# Designing a minibinder for a Nocardia SnoaL-like protein

A tryptophan on one of the target's strands is the landmark of this binding site, which also takes in helices and loops. The target is a SnoaL-like domain-containing protein from Nocardia, and the binder is a 63-residue miniprotein with three helices.

Target sequence: MTPSELRIQTLLDRAELTELATGIGNCLDARDFAGLADIYAADAELTLPGATCTGVTEIVEVARRNHEIFRQTQHFVTIAAIRPEPDTARVLANVLAALVTAEGGPQLVASRYELRAVRTGEGWRVHRHLITPVWSLPDS

Starting binder: SLPSLEELKKLVADQGFSEEYQAMFDRLMAKAASIDPDDPEQAAAHRAALREIQEKYVFLSHI

Predicted structure:
Amino acid sequence: MTPSELRIQTLLDRAELTELATGIGNCLDARDFAGLADIYAADAELTLPGATCTGVTEIVEVARRNHEIFRQTQHFVTIAAIRPEPDTARVLANVLAALVTAEGGPQLVASRYELRAVRTGEGWRVHRHLITPVWSLPDS
Amino acid sequence: SLPSLEELKKLVADQGFSEEYQAMFDRLMAKAASIDPDDPEQAAAHRAALREIQEKYVFLSHI
Repeated sequence: MTPSELRIQTLLDRAELTELATGIGNCLDARDFAGLADIYAADAELTLPGATCTGVTEIVEVARRNHEIFRQTQHFVTIAAIRPEPDTARVLANVLAALVTAEGGPQLVASRYELRAVRTGEGWRVHRHLITPVWSLPDS
Repeated sequence: SLPSLEELKKLVADQGFSEEYQAMFDRLMAKAASIDPDDPEQAAAHRAALREIQEKYVFLSHI
């Protein structure tokens, strides 16, 4: 691969990795929880405070369950960093979620996504996802 | 409307929180259980206790 071809591939990878991260929020907001199976690897791990979901089937089910109480959600996903390697990549994103329940809202939850993605024959997939809550309004 | 205490207990249990987080939720659930929702003078306090549980659950479990 020439230096120019490598630079072009890096730009394409960055674009795909960005869409992977923003796609999580899009699936959640559209209530397309099954669509997360096109984002996470089959054996992906999702880690939340005090809990780990193993495998895309469990990730989809947890996402659906945790969103049952919301009428509407809106995830604002901002890419903070992408560090691509030949077959893996790290993506850091700041996420602000606006969450509306039947009682009202919105509750705001700010969190950090740390994603480790892997290159597959079908494109990039999230293999590890760590969510770290940072703040909320009202404060929790 | 706001989930009932029973609904919140199930959400918390299904999440499978570690011991430290579950102990926090157990304290909040006990607080809510001690407030009579059918007493007009306590009804607002009961709703506030349930809301606190929901908000902490959401903060810790949100994807």

Every structure and effect described here comes from computation, not measurement. Each step makes one or more swaps in the current lead, the best design so far. Target residues are labelled as such, and all others belong to the binder.

## Step 1

Q: Y21 rests on target P49 and G50, K56 hydrogen-bonds to the backbone of target S140, and the terminal I63 sits among target L28, L46, A63 and I131. Is predicted binding preserved, improved or reduced following Y21W, K56E and I63V?

A: Greatly reduced, so the starting design stays. The binder cannot be placed reliably on the target, which leaves no contacts to show whether the larger ring, reversed charge or shorter side chain is responsible.

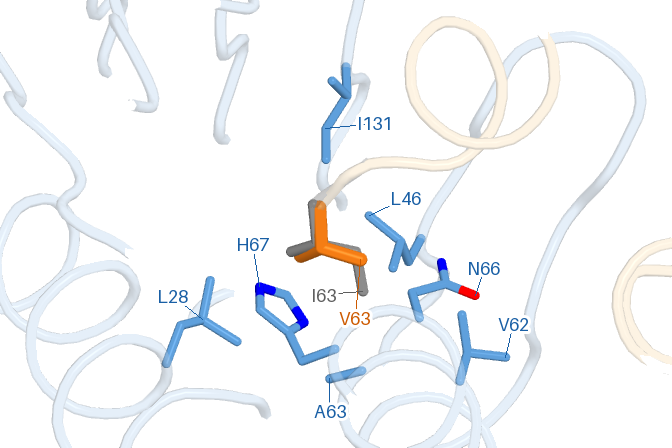
I63V near target L28, L46, A63 and I131, with the old side chain gray, the new one orange and target residues blue. Dashes in these pictures mark polar contacts in a single prediction; the description keeps to bonds found in a majority of the models.

## Step 2

Q: S1, at the start of the chain, only grazes target A102 and E103. If S1A were made, would you expect a stronger or weaker binder?

A: Neither; it is comparable to before and is not kept. Alanine grazes the same residues, suggesting that the serine hydroxyl contributes little.

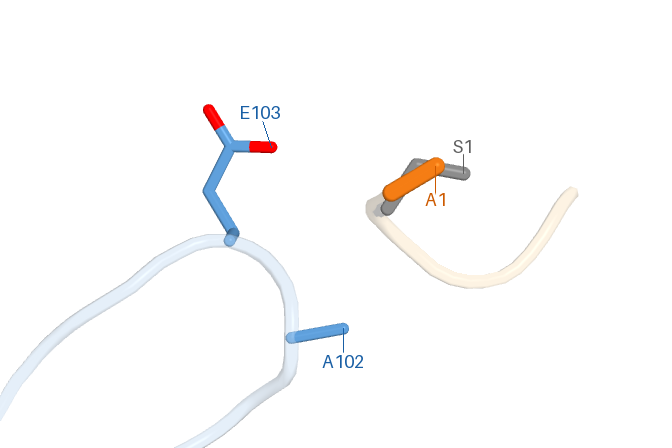
S1A beside target A102 and E103.

## Step 3

Q: H62, in the tail after helix 3, lightly brushes target L48, A97, L99 and I131. Does H62Q do anything to predicted binding?

A: Yes, it strengthens it, and this becomes the current lead. Q62 settles against target L99 and V109, while R47 gains a salt bridge to target E103. A flexible, neutral amide may fit against these strands more easily than a rigid ring.

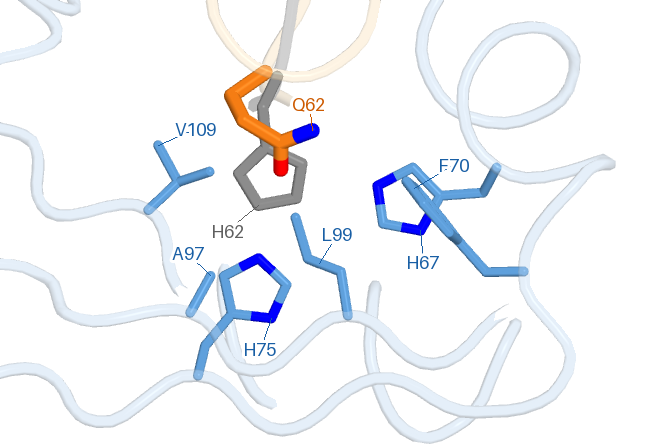
H62Q with target H67, F70, H75, A97, L99 and V109.

## Step 4

Q: S18, in the loop before helix 2, shares a backbone-to-backbone hydrogen bond with target G50. Should S18D be considered a gain-of-binding variant?

A: Yes, it is predicted to gain binding and is carried forward. D18 keeps the bond and also presses against target G50, although the R47 salt bridge disappears. Aspartate often stabilizes the start of a helix, so it may steady this loop against the target.

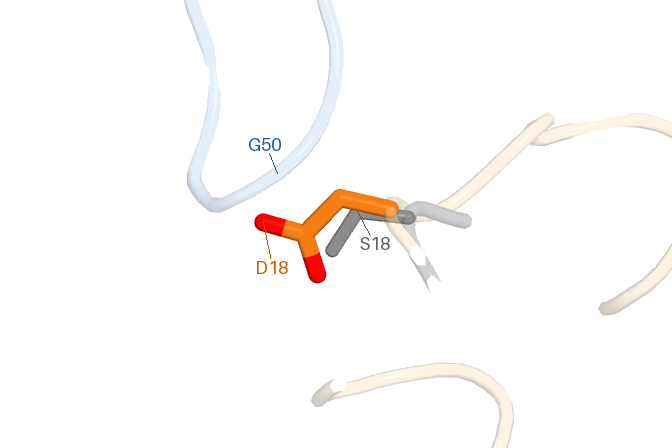
S18D beside target G50.

## Step 5

Q: Q15 in helix 1 skims the target around V62, R65 and N66, D18 bonds to target G50, and I63 contacts target L46 and I131. Is the variant with Q15G, D18S and I63F a downgrade from the current lead?

A: Yes, a large predicted downgrade, and it is dropped. F63 reaches further, to target L36, Y40, I59 and H129 among others, but S18 loses its hold and G15 only brushes target A51. Undoing the previous swap probably hurts, and glycine may loosen the helix. Wider contact at one position does not guarantee a better interface.

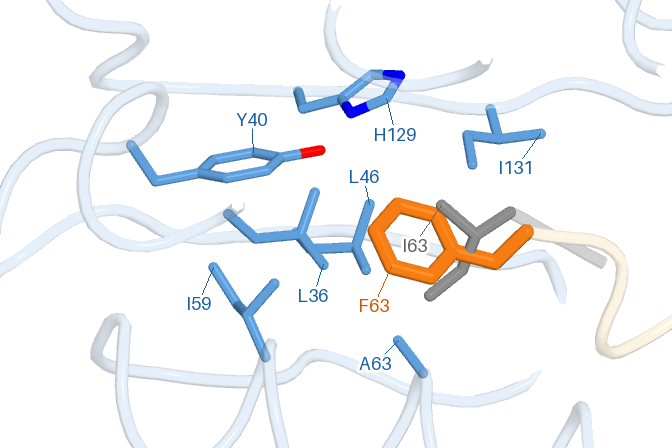
I63F among target L36, Y40, L46, I59, A63, H129 and I131.

## Step 6

Q: L2 grazes target E103. In helix 3, R51 forms a salt bridge with that glutamate, while E55 leans on target Q107 and makes backbone hydrogen bonds with target Q107 and S140. Is predicted binding preserved, improved or reduced following L2S, R51Y and E55Q?

A: Improved, and all three swaps enter the current lead. S2 now hydrogen-bonds to target E103, and I63 gains target L48. Y51 only brushes target P138, and Q55 makes faint contacts that include target D139. Removing a negative charge near that aspartate could help, as could the new bond, but no swap can be credited alone.

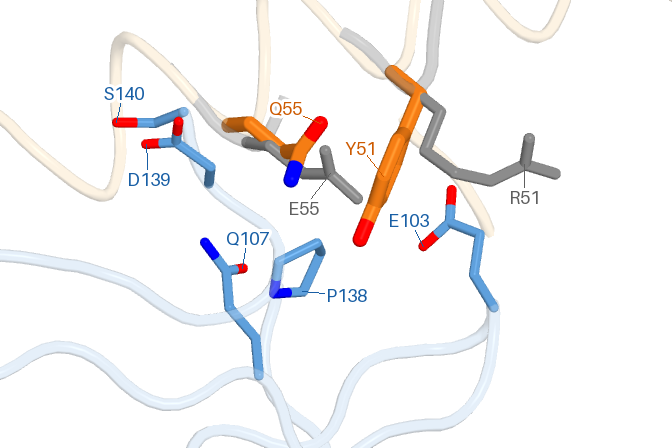
E55Q and R51Y with target E103, Q107, P138, D139 and S140.

## Step 7

Q: F59 in helix 3 lies across target V109, P133, V134, W135, S136 and S140. If F59A were made, would you expect a stronger or weaker binder?

A: Much weaker by prediction, so F59 stays. Alanine scarcely reaches this patch, and new contacts from S2 and Q55 do not compensate. The ring probably buries a broad strand surface that a methyl group cannot cover.

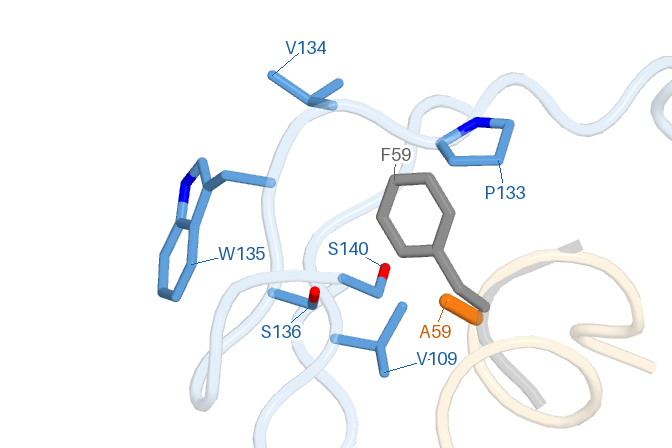
F59A against target V109, P133, V134, W135, S136 and S140.

## Step 8

Q: S4, in the opening loop, has no lasting contact with the target. Does S4T do anything to binding at all?

A: Not really; it is predicted to be neutral and is not adopted. Threonine also stays clear of the target, so its extra methyl group presumably has nothing to engage.

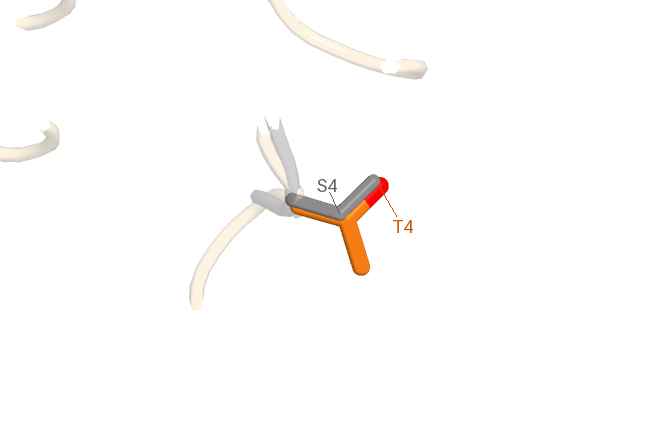
S4T, with no target residue near enough to be drawn.

## Step 9

Q: Y21 covers target P49 and G50, and F59 covers the patch around target W135. I63 touches target L46, L48 and I131, with a backbone hydrogen bond to target N66. Should Y21L, F59Y and I63L together be considered a gain-of-binding variant?

A: No, it loses predicted binding, and the current lead stands. Y59 keeps the same partners, but L21 gives up target G50. L63 gains target L28 and A63 while losing target L48 and the backbone bond. F17 also leaves target A51, and Y57 no longer rests on target N66. Several small changes in fit may add up.

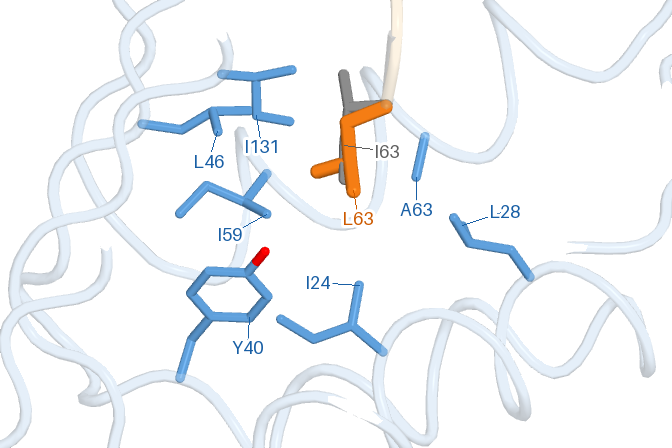
I63L among target I24, L28, Y40, L46, I59, A63 and I131.

## Step 10

Q: K56 in helix 3 hydrogen-bonds to the backbone of target S140. Should K56L be considered a downgrade from the current lead?

A: No, it is computed to be essentially a lateral move, and lysine stays. Leucine makes no stable target contact, so the lost bond seems to be worth little, perhaps because water competes for it at the end of the target chain.

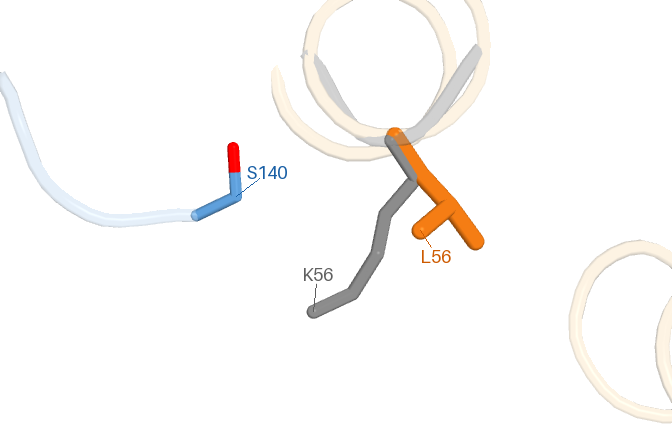
K56L beside target S140.

## Step 11

Q: S2, near the binder's N-terminus, hydrogen-bonds to target E103. Is predicted binding preserved, improved or reduced following S2K?

A: Reduced, so serine remains. Lysine lies against target E103 without a hydrogen bond or salt bridge. D14 gains a backbone bond to target R65, but F17 loses target A51. The short hydroxyl probably has the better geometry, since nearby opposite charges need not pair.

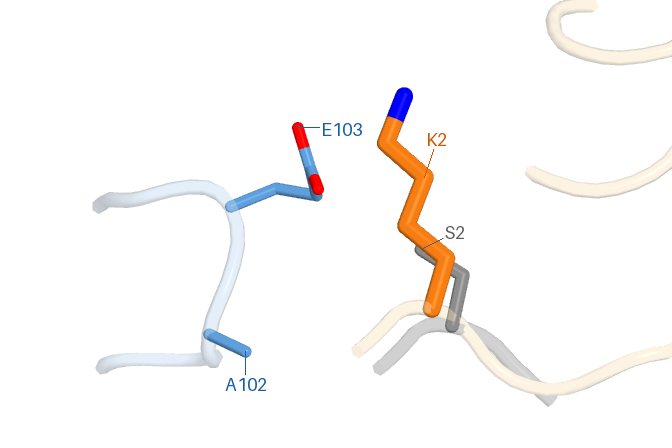
S2K beside target A102 and E103.

## Step 12

Q: K56 bonds to the backbone of target S140, and Q62 rests on target V109. If K56R and Q62M were made, would you expect a stronger or weaker binder?

A: Far weaker in the prediction, and neither swap is kept. R56 only brushes target S140, while M62 shifts to target H67, F70 and L99. Among other rearrangements, F59 loses target V109 and I63 loses target L48. Since position 56 tolerates leucine, methionine is the likelier cause, though it is not tested alone.

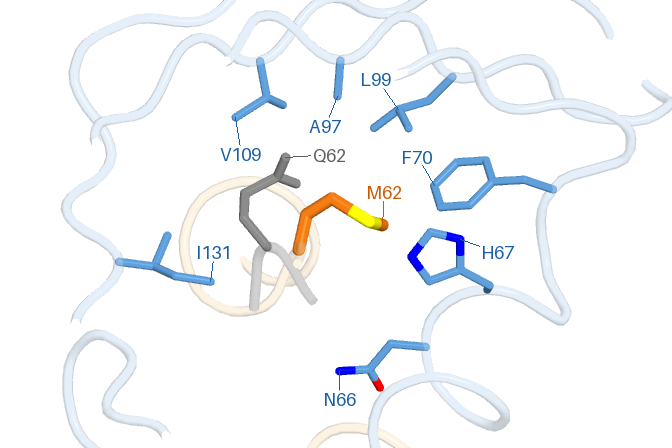
Q62M with target N66, H67, F70, A97, L99, V109 and I131.

## Step 13

Q: L60, at the end of helix 3, sits against target P49. Should L60F be considered a gain-of-binding variant?

A: No, it is predicted to lose binding and is set aside. Phenylalanine meets the same proline and finds no new partner, while I63 loses target L48. The bulkier ring may nudge the neighbouring tail out of position.

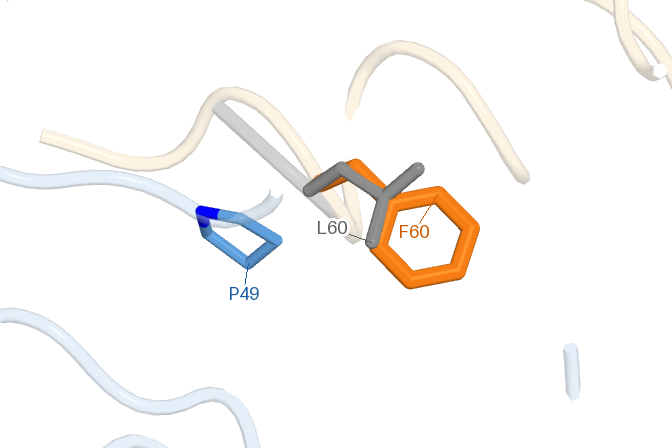
L60F beside target P49.

## Step 14

Q: G16, in the loop after helix 1, skims target G50 and A51. V58 in helix 3 contacts target F70, and Q62 contacts target V109. Do G16H, V58H and Q62D make a gain-of-binding variant?

A: No, predicted binding falls sharply, and the current lead is unchanged. No dependable arrangement of the complex emerges, so contacts cannot explain the loss. Replacing a loop glycine, crowding target F70 or burying a charge could each contribute.

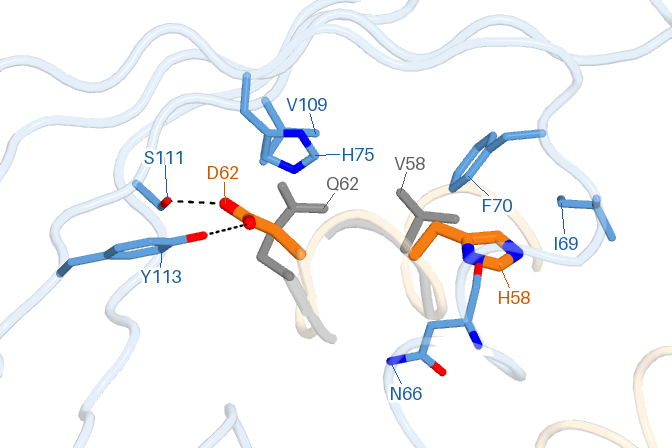
Q62D and V58H with target N66, I69, F70, H75, V109, S111 and Y113.

## Step 15

Q: Q54 in helix 3 leans on target I69, and Q62 on target V109. Should the variant with Q54H and Q62M be considered a downgrade?

A: Yes, a steep predicted downgrade, and it is discarded. H54 retains target I69. M62 again moves to target H67, F70 and L99, and again F59 loses target V109 and I63 loses target L48. The same pattern with a different companion swap strengthens the inference that methionine displaces the tail.

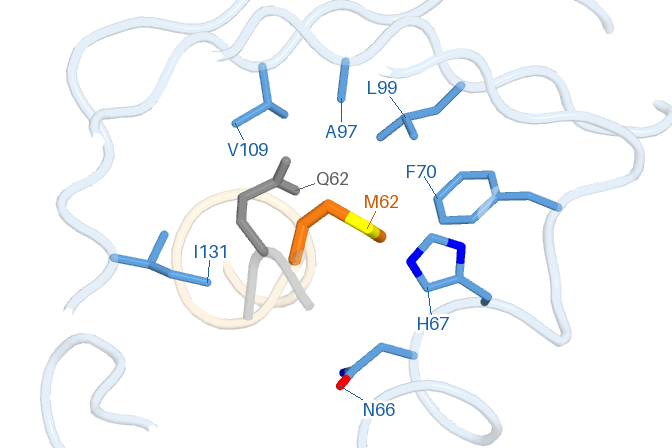
Q62M amid target residues including H67, F70, L99 and V109.

## Step 16

Q: S1 grazes target A102, D14 in helix 1 lies against target R65, and D18 holds target G50. Is predicted binding preserved, improved or reduced following S1M, D14N and D18S?

A: Greatly reduced, so none is carried forward. M1 still grazes target A102 and N14 adds a backbone bond to target R65, but S18 hardly reaches target G50. L11, F17 and Y57 also lose packing. The result fits the preference for aspartate at 18, though removing a negative charge beside target R65 may matter too.

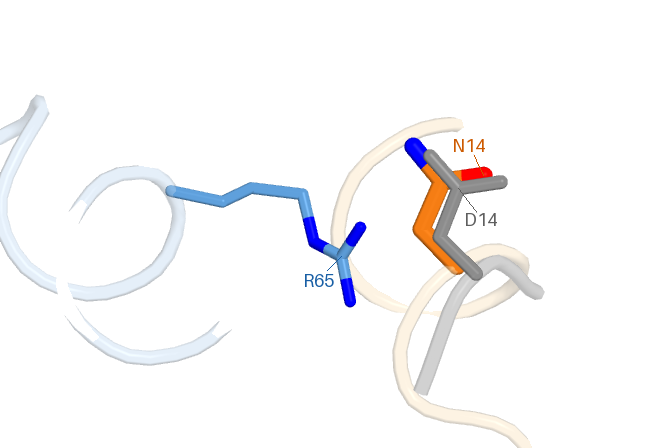
D14N beside target R65.

## Step 17

Q: Q62 in the tail sits against target V109. If Q62E were made, would you expect a stronger or weaker binder?

A: Much weaker as modelled, so glutamine stays. The binder has no trustworthy placement from which to read contacts. Because glutamate is nearly the same shape as glutamine, the likely problem is its charge, which is costly to bury against a largely nonpolar surface.

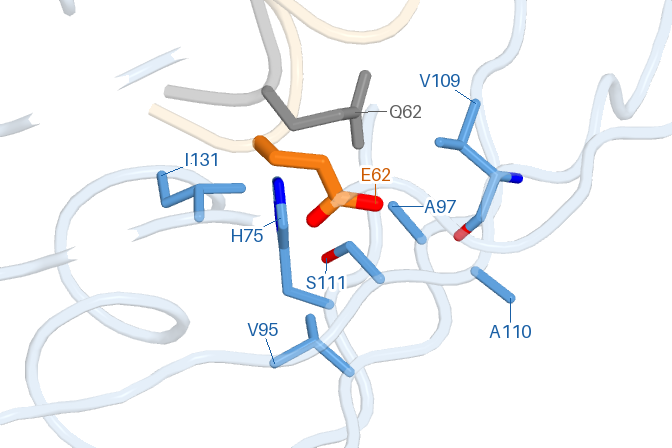
Q62E with target H75, V95, A97, V109, A110, S111 and I131.

## Step 18

Q: M29 and A33 lie in helix 2, and neither keeps contact with the target. Do M29I and A33G do anything to predicted binding?

A: Yes, they strengthen it, and both are kept. Neither new residue engages the target, though Y57 gains target I69 and I63 loses target L48. These contacts do not clearly explain the gain; a subtle adjustment of the helical bundle is one possibility.

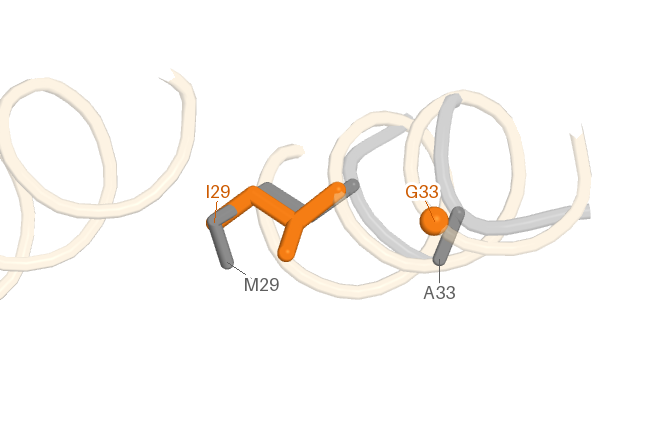
M29I and A33G, with no target residue near enough to be drawn.

## The resulting design

The best design comes from step 18 and carries L2S, S18D, M29I, A33G, R51Y, E55Q and H62Q. It is predicted to bind far better than the start, with a confidently modelled interface.

Final binder: SSPSLEELKKLVADQGFDEEYQAMFDRLIAKAGSIDPDDPEQAAAHRAALYEIQQKYVFLSQI

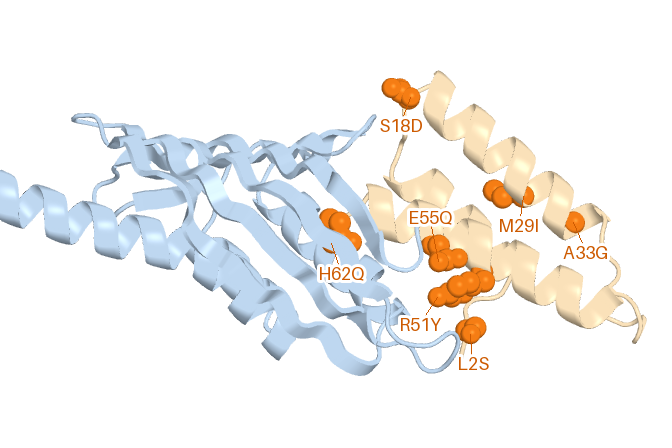
The whole final complex, with the target pale blue, the binder pale orange and side chains that differ from the start as orange spheres.

## What this target wants from a binder

The predictions favor an interface built around helix 3 and its tail. Position 59 wants a large side chain, here phenylalanine, over target V109 and P133 through S136. Position 62 does best with neutral glutamine against target V109. Leucine suits position 60, against target P49. I63 fits against target L46 and I131, although its alternatives appear only alongside other swaps. Q54, Y57, V58 and S61 complete this face along target N66, I69 and F70.

Elsewhere, the predictions favor aspartate at 18, which joins F17 and Y21 along target P49 through A51, and serine over lysine at 2, beside target E103. L11 adds packing on target R65 and I69. Positions 1, 4 and 56 tolerate the single swaps tried, while the I29 and G33 pair helps without engaging the target.

The predictions argue against shrinking F59, enlarging L60, returning to serine at 18, or placing a negative charge at 62. Methionine at 62 is probably also best avoided, since its new contacts come with losses at F59 and I63.